The target was an SRPBCC family protein: MIAFEGPEVILGISKEDLKSEVQDLANIGKLLPEGAVKDFSSKGDKCSFKVKGGVSIHLEKDSENLHENVLIRMRTIVPTPVKFSLEVVATETENGCKCNVRSDADLNPFTRMMVEPALKSLFEEMSEGMKKRFPI

The starting antibody Fv, numbered sequentially along each chain, was: VH: EVQLVESGGGLVQPGGSLRLSCAASGYTSNLVWLNWVRQAPGKGLEWVGRIALISGLTQYSGKFKGRFTISADTSKNTAYLQMNSLRAEDTAVYYCARVDVNYEEEVEVWGQGTLVTVSS VL: DIQMTQSPSSLSASVGDRVTITCRSSQSIDDDDDPKYLEWYQQKPGKAPKLLIYKVSTLQSGVPSRFSGSGSGTDFTLTISSLQPEDFATYYCFQLTYYSSTFGQGTKVEIK

A model of the two together, with the target as the first chain:
């Protein structure tokens, strides 16, 4: 199990309001900057999109046993060989919240080398999208 | 079902260049390594290199001293092997092979190969 | 590059014989003590190679149970417990590391 962390960003939305925003997976799509992904769609607890390189990612919400600062966790459904979680983590600040995207991945080192650049790019794009959507 | 078809082989003079293609058909993920493997007539298998389609990362056998370049076009589900400065010893059948990154649901696929003949 | 040396280069055996093919790497194959990234292939004349065994000892789906693999560190073995007429082929070991891969030179198995 390997952990990845996206950049930490300071947002002008409270932790509680951000939590409400990310519960609707359609709003996850709005966090992604224009051009970061293609073909975003969501239905119920599932969403999908294509990342750079043309890989389709399908995620499902995973609400079991969330830690206090984890606002939402999703897990990959597809691609089945690449198993990772994606979490939005936040803590309260004076004027909003401090937030980052993180992931726990169950990847062998051979697979990690293949996918790690794409995952890091995705987390960077999501962090920039949150800053743009929720400026101080 | 994924199928791989190599093409672009043929007769070429020493010092020449040739580009091989490996076209994938069927419904598949880009989460694969596509390998190029060659086999000279009557000889064993030799790994040439591979590409990770999701990132474009390439790896090569050192035996070719940078004469071969692997690339891919994921919109066409096609990998390429560009061979330059060809020599007689490069005469071989060239295979492409898809290797599943998660052995728990392994899907191994080989093409049928394309013959490259380097001769004057 | 890691060199893979197979032994023997060829053999001739009767139907029903136990056949053993070895593969030795020039250095240990892994990122830990578990040799995870070694495969065995079968190739018949005029055909593409066929995967028999992956992760040293795991049988590919559809491969007969008479095939087995073992080994660790630098020494690996493919065993055919009771040779059948359809096992006439050349066998290759194949190692995968994060940066490169190498085939053994092959072992040709002939049926008497």
């Amino acid at each position: 199990m390997i952990a990845f962390e996206g950049p930490e960003v300071i947002l002008g939305i409270s932790k509680e309001d951000l939590k409400s925003e990310v519960q609707d997976l359609a709003n996850i799509g709005k966090l992604l900057p224009e051009g970061a992904v293609k073909d975003f769609s969501s239905k119920g607890d599932k969403c999908s999109f294509k990342v750079k390189g043309g890989v389709s990612i399908h995620l499902e919400k995973d609400s079991e046993n969330l830690h206090e600062n984890v606002l939402i966790r999703m897990r990959t459904i597809v691609p089945t060989p690449v198993k990772f979680s994606l979490e939005v983590v936040a803590t309260e600040t004076e004027n909003g919240c401090k937030c980052n995207v993180r992931s726990d991945a169950d990847l062998n080192p051979f697979t990690r080398m293949m996918v790690e650049p794409a995952l890091k790019s995705l987390f960077e794009e999501m962090s920039e999208g949150m800053k743009k959507r929720f400026p101080i | 079902e994924v199928q791989l078809v190599e093409s672009g082989g043929g007769l070429v003079q020493p010092g020449g260049s040739l580009r091989l293609s490996c076209a994938a058909s069927g419904y598949t993920s880009n989460l694969v390594w596509l390998n190029w493997v060659r086999q000279a007539p009557g000889k064993g298998l030799e790994w040439v290199g591979r590409i990770a389609l999701i990132s474009g990362l390439t790896q090569y056998s050192g035996k070719f001293k940078g004469r071969f370049t692997i690339s891919a076009d994921t919109s066409k589900n096609t990998a390429y092997l560009q061979m330059n400065s060809l020599r007689a010893e490069d005469t071989a059948v060239y295979y492409c092979a898809r290797v599943d990154v998660n052995y728990e649901e392994e899907v191994e696929v080989w093409g049928q190969g394309t013959l490259v003949t380097v001769s004057s | 590059d890691i060199q893979m040396t197979q032994s023997p280069s060829s053999l001739s055996a009767s139907v029903g014989d136990r056949v053993t093919i070895t593969c030795r790497s020039s250095q240990s194959i892994d990122d830990d003590d578990d040799p995870k990234y070694l495969e065995w292939y079968q190739q018949k004349p005029g055909k593409a190679p066929k995967l028999l065994i992956y992760k040293v000892s795991t049988l590919q789906s559809g491969v007969p149970s008479r095939f087995s693999g073992s080994g660790s560190g630098t020494d690996f073995t493919l065993t055919i417990s009771s040779l059948q007429p359809e096992d006439f082929a050349t066998y290759y070991c194949f190692q995968l590391t994060y940066y490169s891969s190498t085939f053994g030179q092959g072992t040709k198995v002939e049926i008497k």

All structures and changes in binding described here were computed, not measured.

The first step, heavy E105Y, left predicted binding about the same. Neither glutamate nor tyrosine at this CDR-H3 position kept steady contact with the target, and the starting design remained the running best.

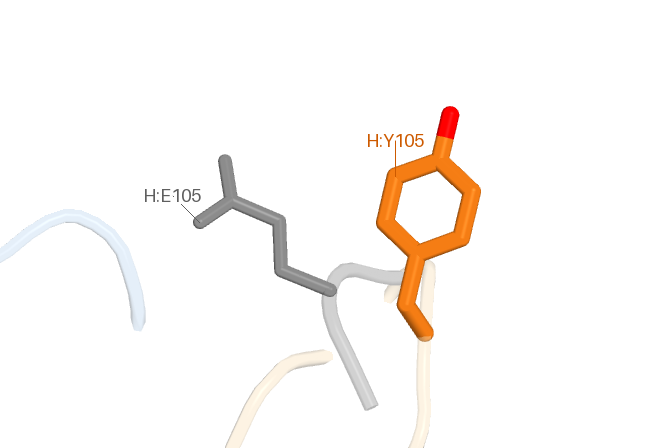
Heavy E105Y, old binder overlaid on the new pose, with the old side chain gray, the new orange, and no target residue (blue in close-ups) near enough to draw. Here and below, any dashes link polar atoms that lie close in one sampled model; the description keeps to bonds found in a majority of the models.

Heavy L31I+V32M+I54M gave a poorer predicted binder. In CDR-H1, heavy L31 had rested against target V55, P79, V82 and M114, while heavy V32 grazed M114; in CDR-H2, heavy I54 had met target V55 and M114. The variant could not be placed with confidence. Since all three substitutions stayed hydrophobic, shape may have been the difficulty.

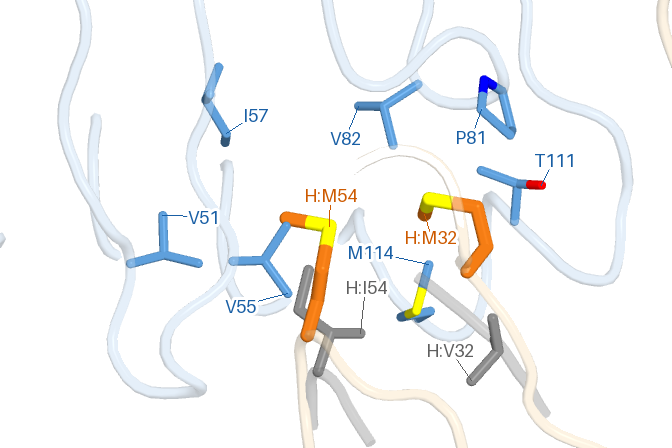
Heavy I54M and V32M with target V55, P81, V82 and M114.

Heavy V32M+A52Y+E105T was also predicted to weaken binding, and no reliable pose emerged. Heavy A52 in CDR-H2 had sat against target M114, where a tyrosine might not fit, although its effect could not be separated from the other two.

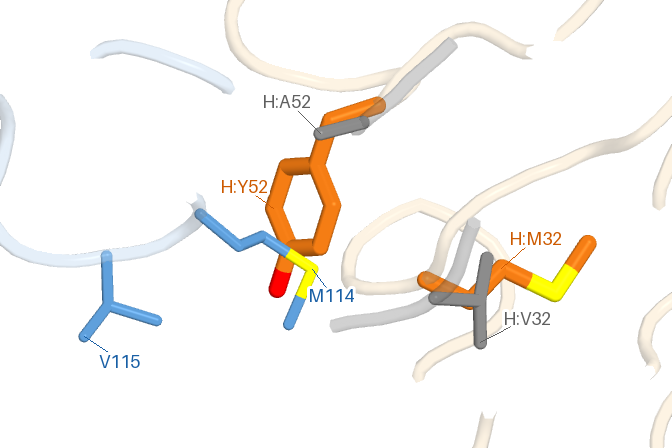
Heavy A52Y and V32M, overlaid on the earlier pose, with target M114 and V115.

Heavy L34D+I54N+S55N was predicted to strengthen binding greatly and became the running best. Heavy N54 kept the isoleucine's contact with target M114 and added a hydrogen bond to its backbone. Heavy S55 had bonded to that same backbone, and the asparagine reached the backbone of target M113 as well. Amides plausibly suited the available main-chain groups of this helix. Heavy position 34 had no steady contact before or after, and heavy L31 lost target V82. No substitution could be credited alone.

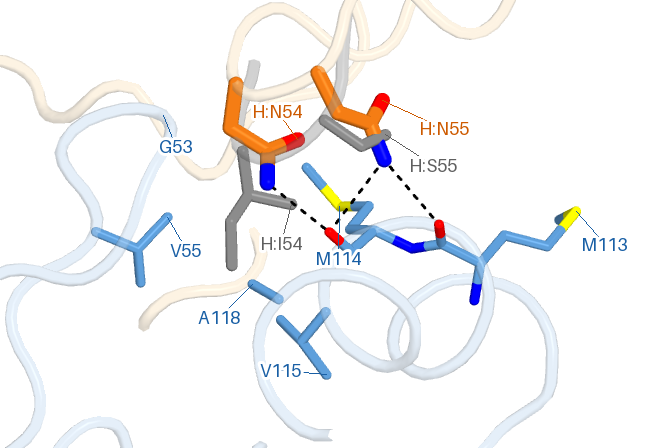
Heavy I54N and S55N with target G53, V55, M113 and M114.

On that background, heavy N30Y was a poorer predicted binder. The CDR-H1 asparagine had hydrogen-bonded to the backbone of target G53, whereas the tyrosine simply lay against target G53 and G54. A glycine pair offers mostly main chain, so the ring probably could not repay the lost bond.

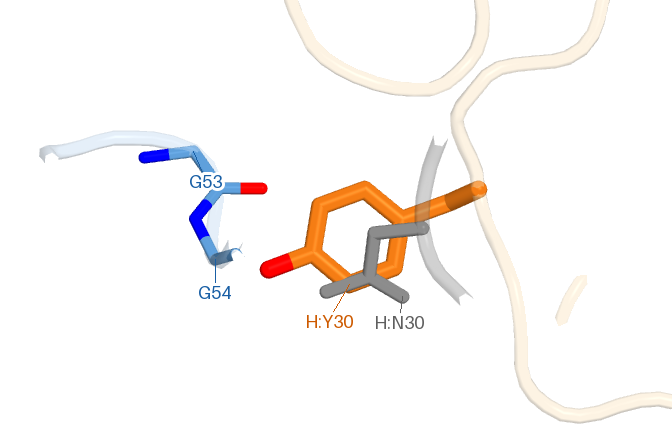
Heavy N30Y with target G53 and G54.

Predicted binding weakened with heavy L57I+N102G plus light Y98R. Heavy I57 still met target M113, and heavy position 102 remained marginal. In CDR-L3, light Y98 had covered target P109 and M113; the arginine kept only P109 and brought its positive charge near target R112. Repulsion was a plausible cause, but the pose also shifted, rearranging contacts on both chains.

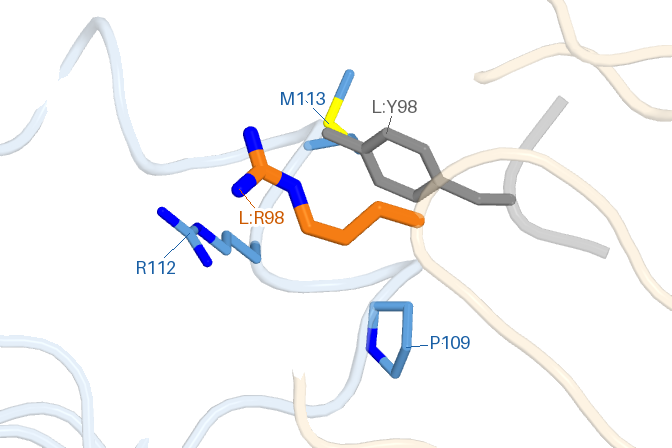
Light Y98R with target P109, R112 and M113.

Heavy N54L+V101P+N102L was a far poorer predicted binder, with no trustworthy pose. Heavy N54 and V101 had both contacted target M114, while heavy N102 had brushed target P79 and P81. Leucine cannot supply an amide's hydrogen bond, and proline could have distorted CDR-H3, but neither effect was isolated.

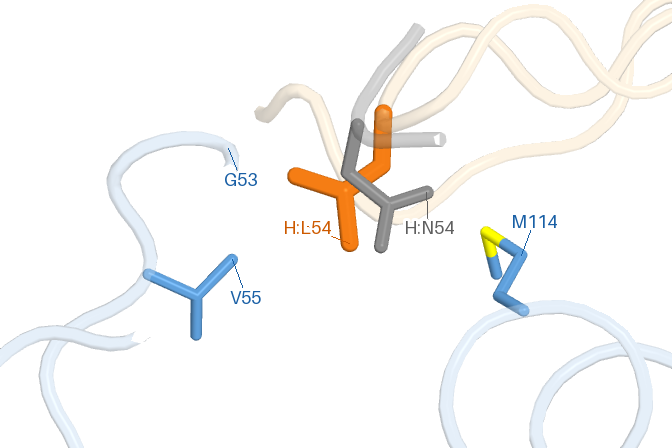
Heavy N54L with target G53, V55 and M114.

Heavy L31E alone was predicted to weaken binding sharply. The leucine had nestled among target V55, P79 and M114, and with glutamate the complex could no longer be modelled confidently. The likely reason was the cost of burying a carboxylate in a nonpolar patch.

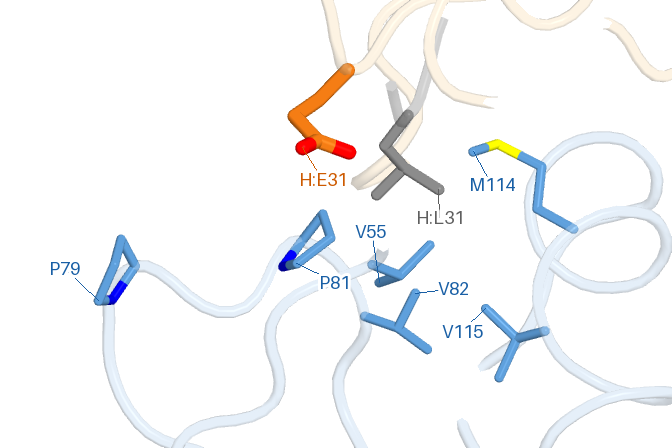
Heavy L31E with target V55, P79, V82 and M114.

Light T97K, in CDR-L3, made a poorer predicted binder. The threonine had only skimmed target F110, and the lysine found no stable partner. Elsewhere, heavy E104 lost target T80, while heavy L31 gained target P81 and heavy R50 gained target F110. These mixed changes did not clearly explain the result.

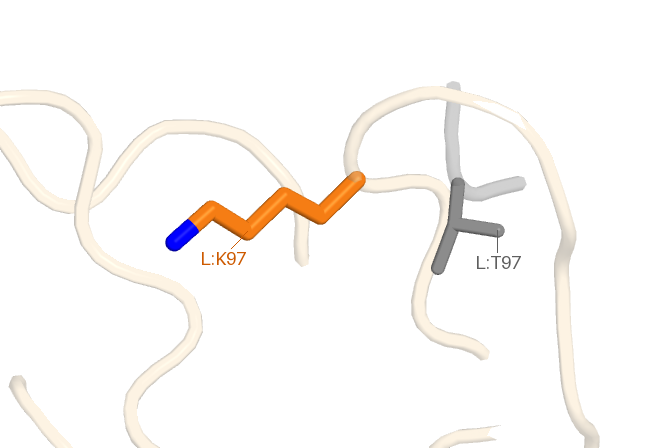
Light T97K, with no target residue near enough to draw.

Light L96P made little difference to predicted binding and was not kept. The CDR-L3 leucine had leaned on target F110, which the proline hardly reached, and light Y37 lost that ring too. These particular contacts therefore seemed dispensable.

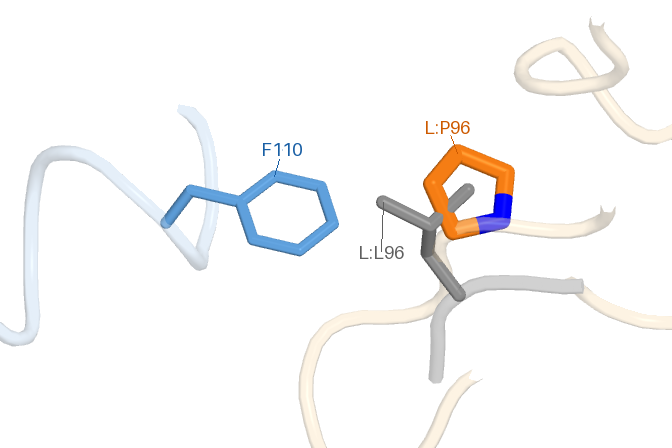
Light L96P with target F110.

Heavy E104V was predicted to weaken binding. The CDR-H3 glutamate had touched target T80 and formed a salt bridge with target K83, and valine did neither. Losing the charge pair was the simplest explanation, though other contacts changed too, with heavy A52 parting from target M114.

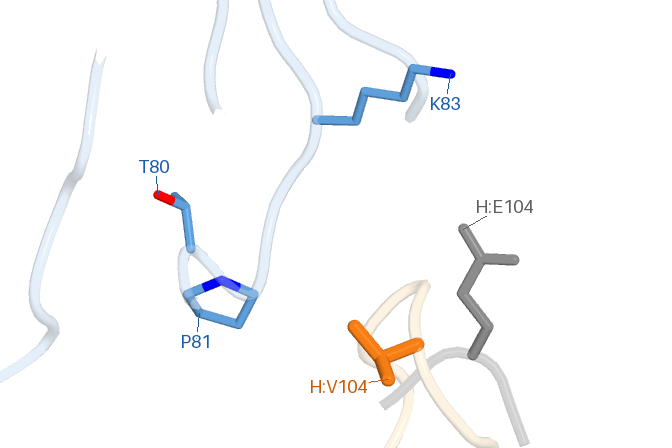
Heavy E104V with target T80, P81 and K83.

Heavy N102G plus light Q60E+L96F produced a much poorer predicted binder. Heavy position 102 stayed peripheral, and light position 60, in CDR-L2, had no steady contact either way. Light F96 spread beyond target F110 onto P109 and M113, but light Y98 lost target P109 and heavy N30 lost its bond to target G53. The larger ring may have displaced useful contacts, or the glycine loosened CDR-H3.

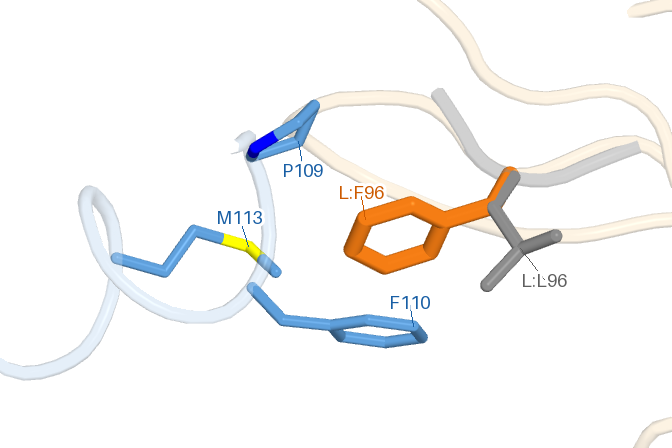
Light L96F, old binder overlaid on the new pose, with target P109, F110 and M113.

Heavy N102T+E104W plus light D34H weakened predicted binding. Heavy T102 settled against target P81, and heavy W104 covered target V78, T80 and P81, but the salt bridge to target K83 was gone. In CDR-L1, light H34 lacked the aspartate's contact with target P109. The added packing apparently did not offset these losses.

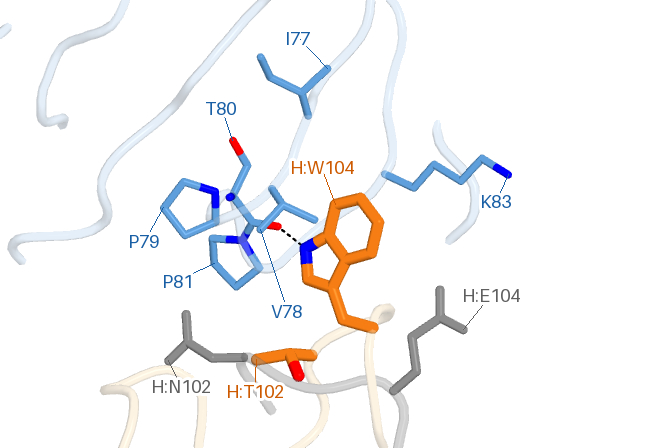
Heavy E104W and N102T with target V78, T80, P81 and K83.

Light D34L by itself was a poorer predicted binder too. Like histidine, leucine failed to hold the contact with target P109. The short aspartate may have helped shape CDR-L1, although the contacts alone could not establish that.

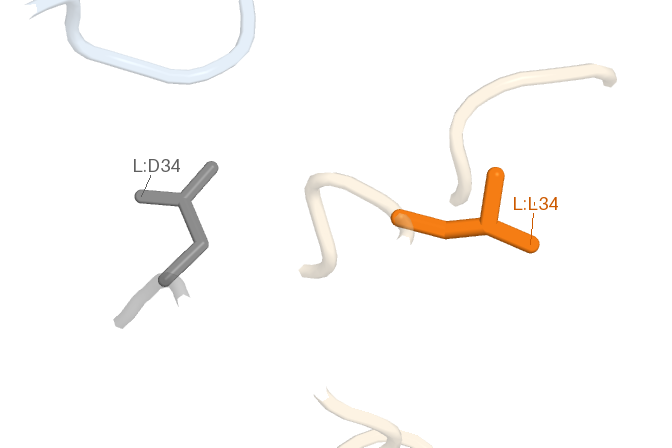
Light D34L, old binder overlaid on the new pose, with no target residue near enough to draw.

Heavy N102W was predicted to strengthen binding and became the running best. Where asparagine had just grazed target P79 and P81, tryptophan lay across target S56, H58, V78 and P79, and its backbone hydrogen-bonded to that of target T80. Heavy E104 also gained a backbone hydrogen bond to T80, while heavy N30 moved its bond from target G53 to G54. The broad indole probably anchored the loop on the target's strands, outweighing the packing lost between heavy W33 and target F110 and between heavy N54 and target M114.

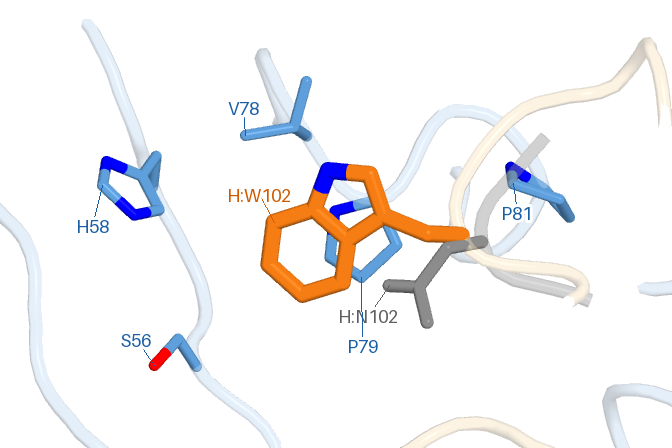
Heavy N102W with target S56, H58, V78, P79 and P81.

Adding heavy W33G gave a better predicted binder, and the substitution was kept. The CDR-H1 tryptophan had pressed on target M113 and M114, whereas glycine scarcely reached target F110 and M114. The pose shifted, bringing heavy R50 onto target F110 and M113 and heavy L31 onto target V115. In exchange, heavy L31, N54 and V101 lost target P79, V55 and M114, respectively. Removing the bulky ring may have let the target helix seat more comfortably.

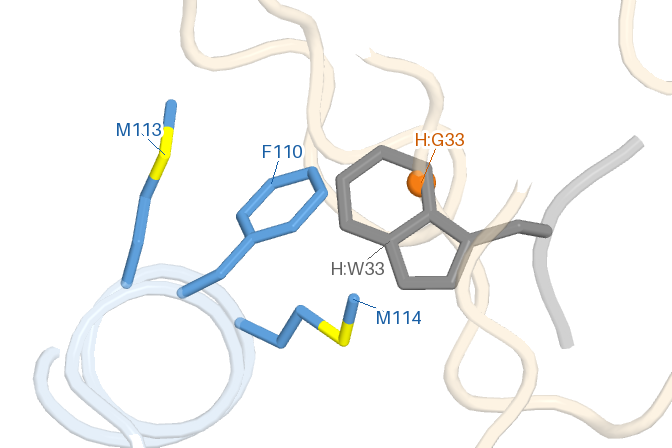
Heavy W33G with target F110, M113 and M114.

The best design overall, a far better predicted binder than the start, carried heavy W33G+L34D+I54N+S55N+N102W: VH: EVQLVESGGGLVQPGGSLRLSCAASGYTSNLVGDNWVRQAPGKGLEWVGRIALNNGLTQYSGKFKGRFTISADTSKNTAYLQMNSLRAEDTAVYYCARVDVWYEEEVEVWGQGTLVTVSS VL: DIQMTQSPSSLSASVGDRVTITCRSSQSIDDDDDPKYLEWYQQKPGKAPKLLIYKVSTLQSGVPSRFSGSGSGTDFTLTISSLQPEDFATYYCFQLTYYSSTFGQGTKVEIK

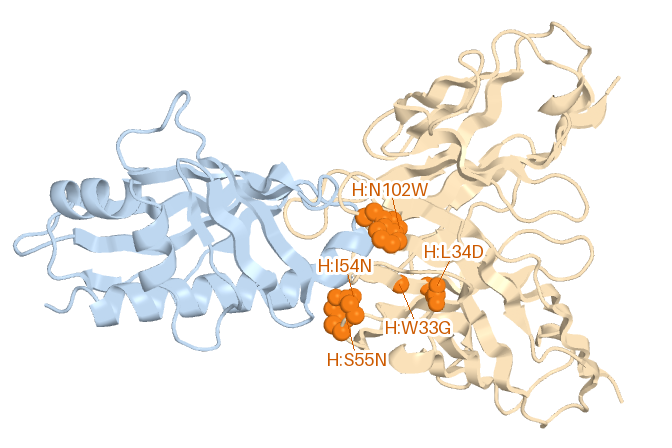
The final complex, with the target pale blue, the binder pale orange and the side chains that differ from the start as orange spheres.

The final, confidently modelled interface centred on the target helix running from P109 to P117. Heavy L31, R50, A52, L57, Q59 and V99 together enclosed target F110, M113, M114 and V115, while heavy N54 and N55 bonded to the helix backbone. Light Y37 met target L107 through P109, light Y98 met target R112, M113 and E116, and light K55 paired with target D106. Heavy V101, Y103 and E106 held the target stretch from V78 to P81. Heavy W102, heavy E104 and light D34 were not among the principal contacts in this pose, so their earlier interactions may not have survived the shift.

For this target, the predictions favored a hydrophobic side chain at heavy 31, small residues at heavy 33 and probably 52, and asparagines able to bond to the target backbone at heavy 30, 54 and 55, the latter two supported only as part of a combination. Before the shift, they also favored tryptophan at heavy 102, glutamate at heavy 104 and aspartate at light 34. They disfavored a negative charge at heavy 31, tyrosine at heavy 30, lysine at light 97 and, less certainly, arginine at light 98 beside target R112. Bulk was predicted to help against the target's strands at heavy 102 and to hinder against its helix at heavy 33.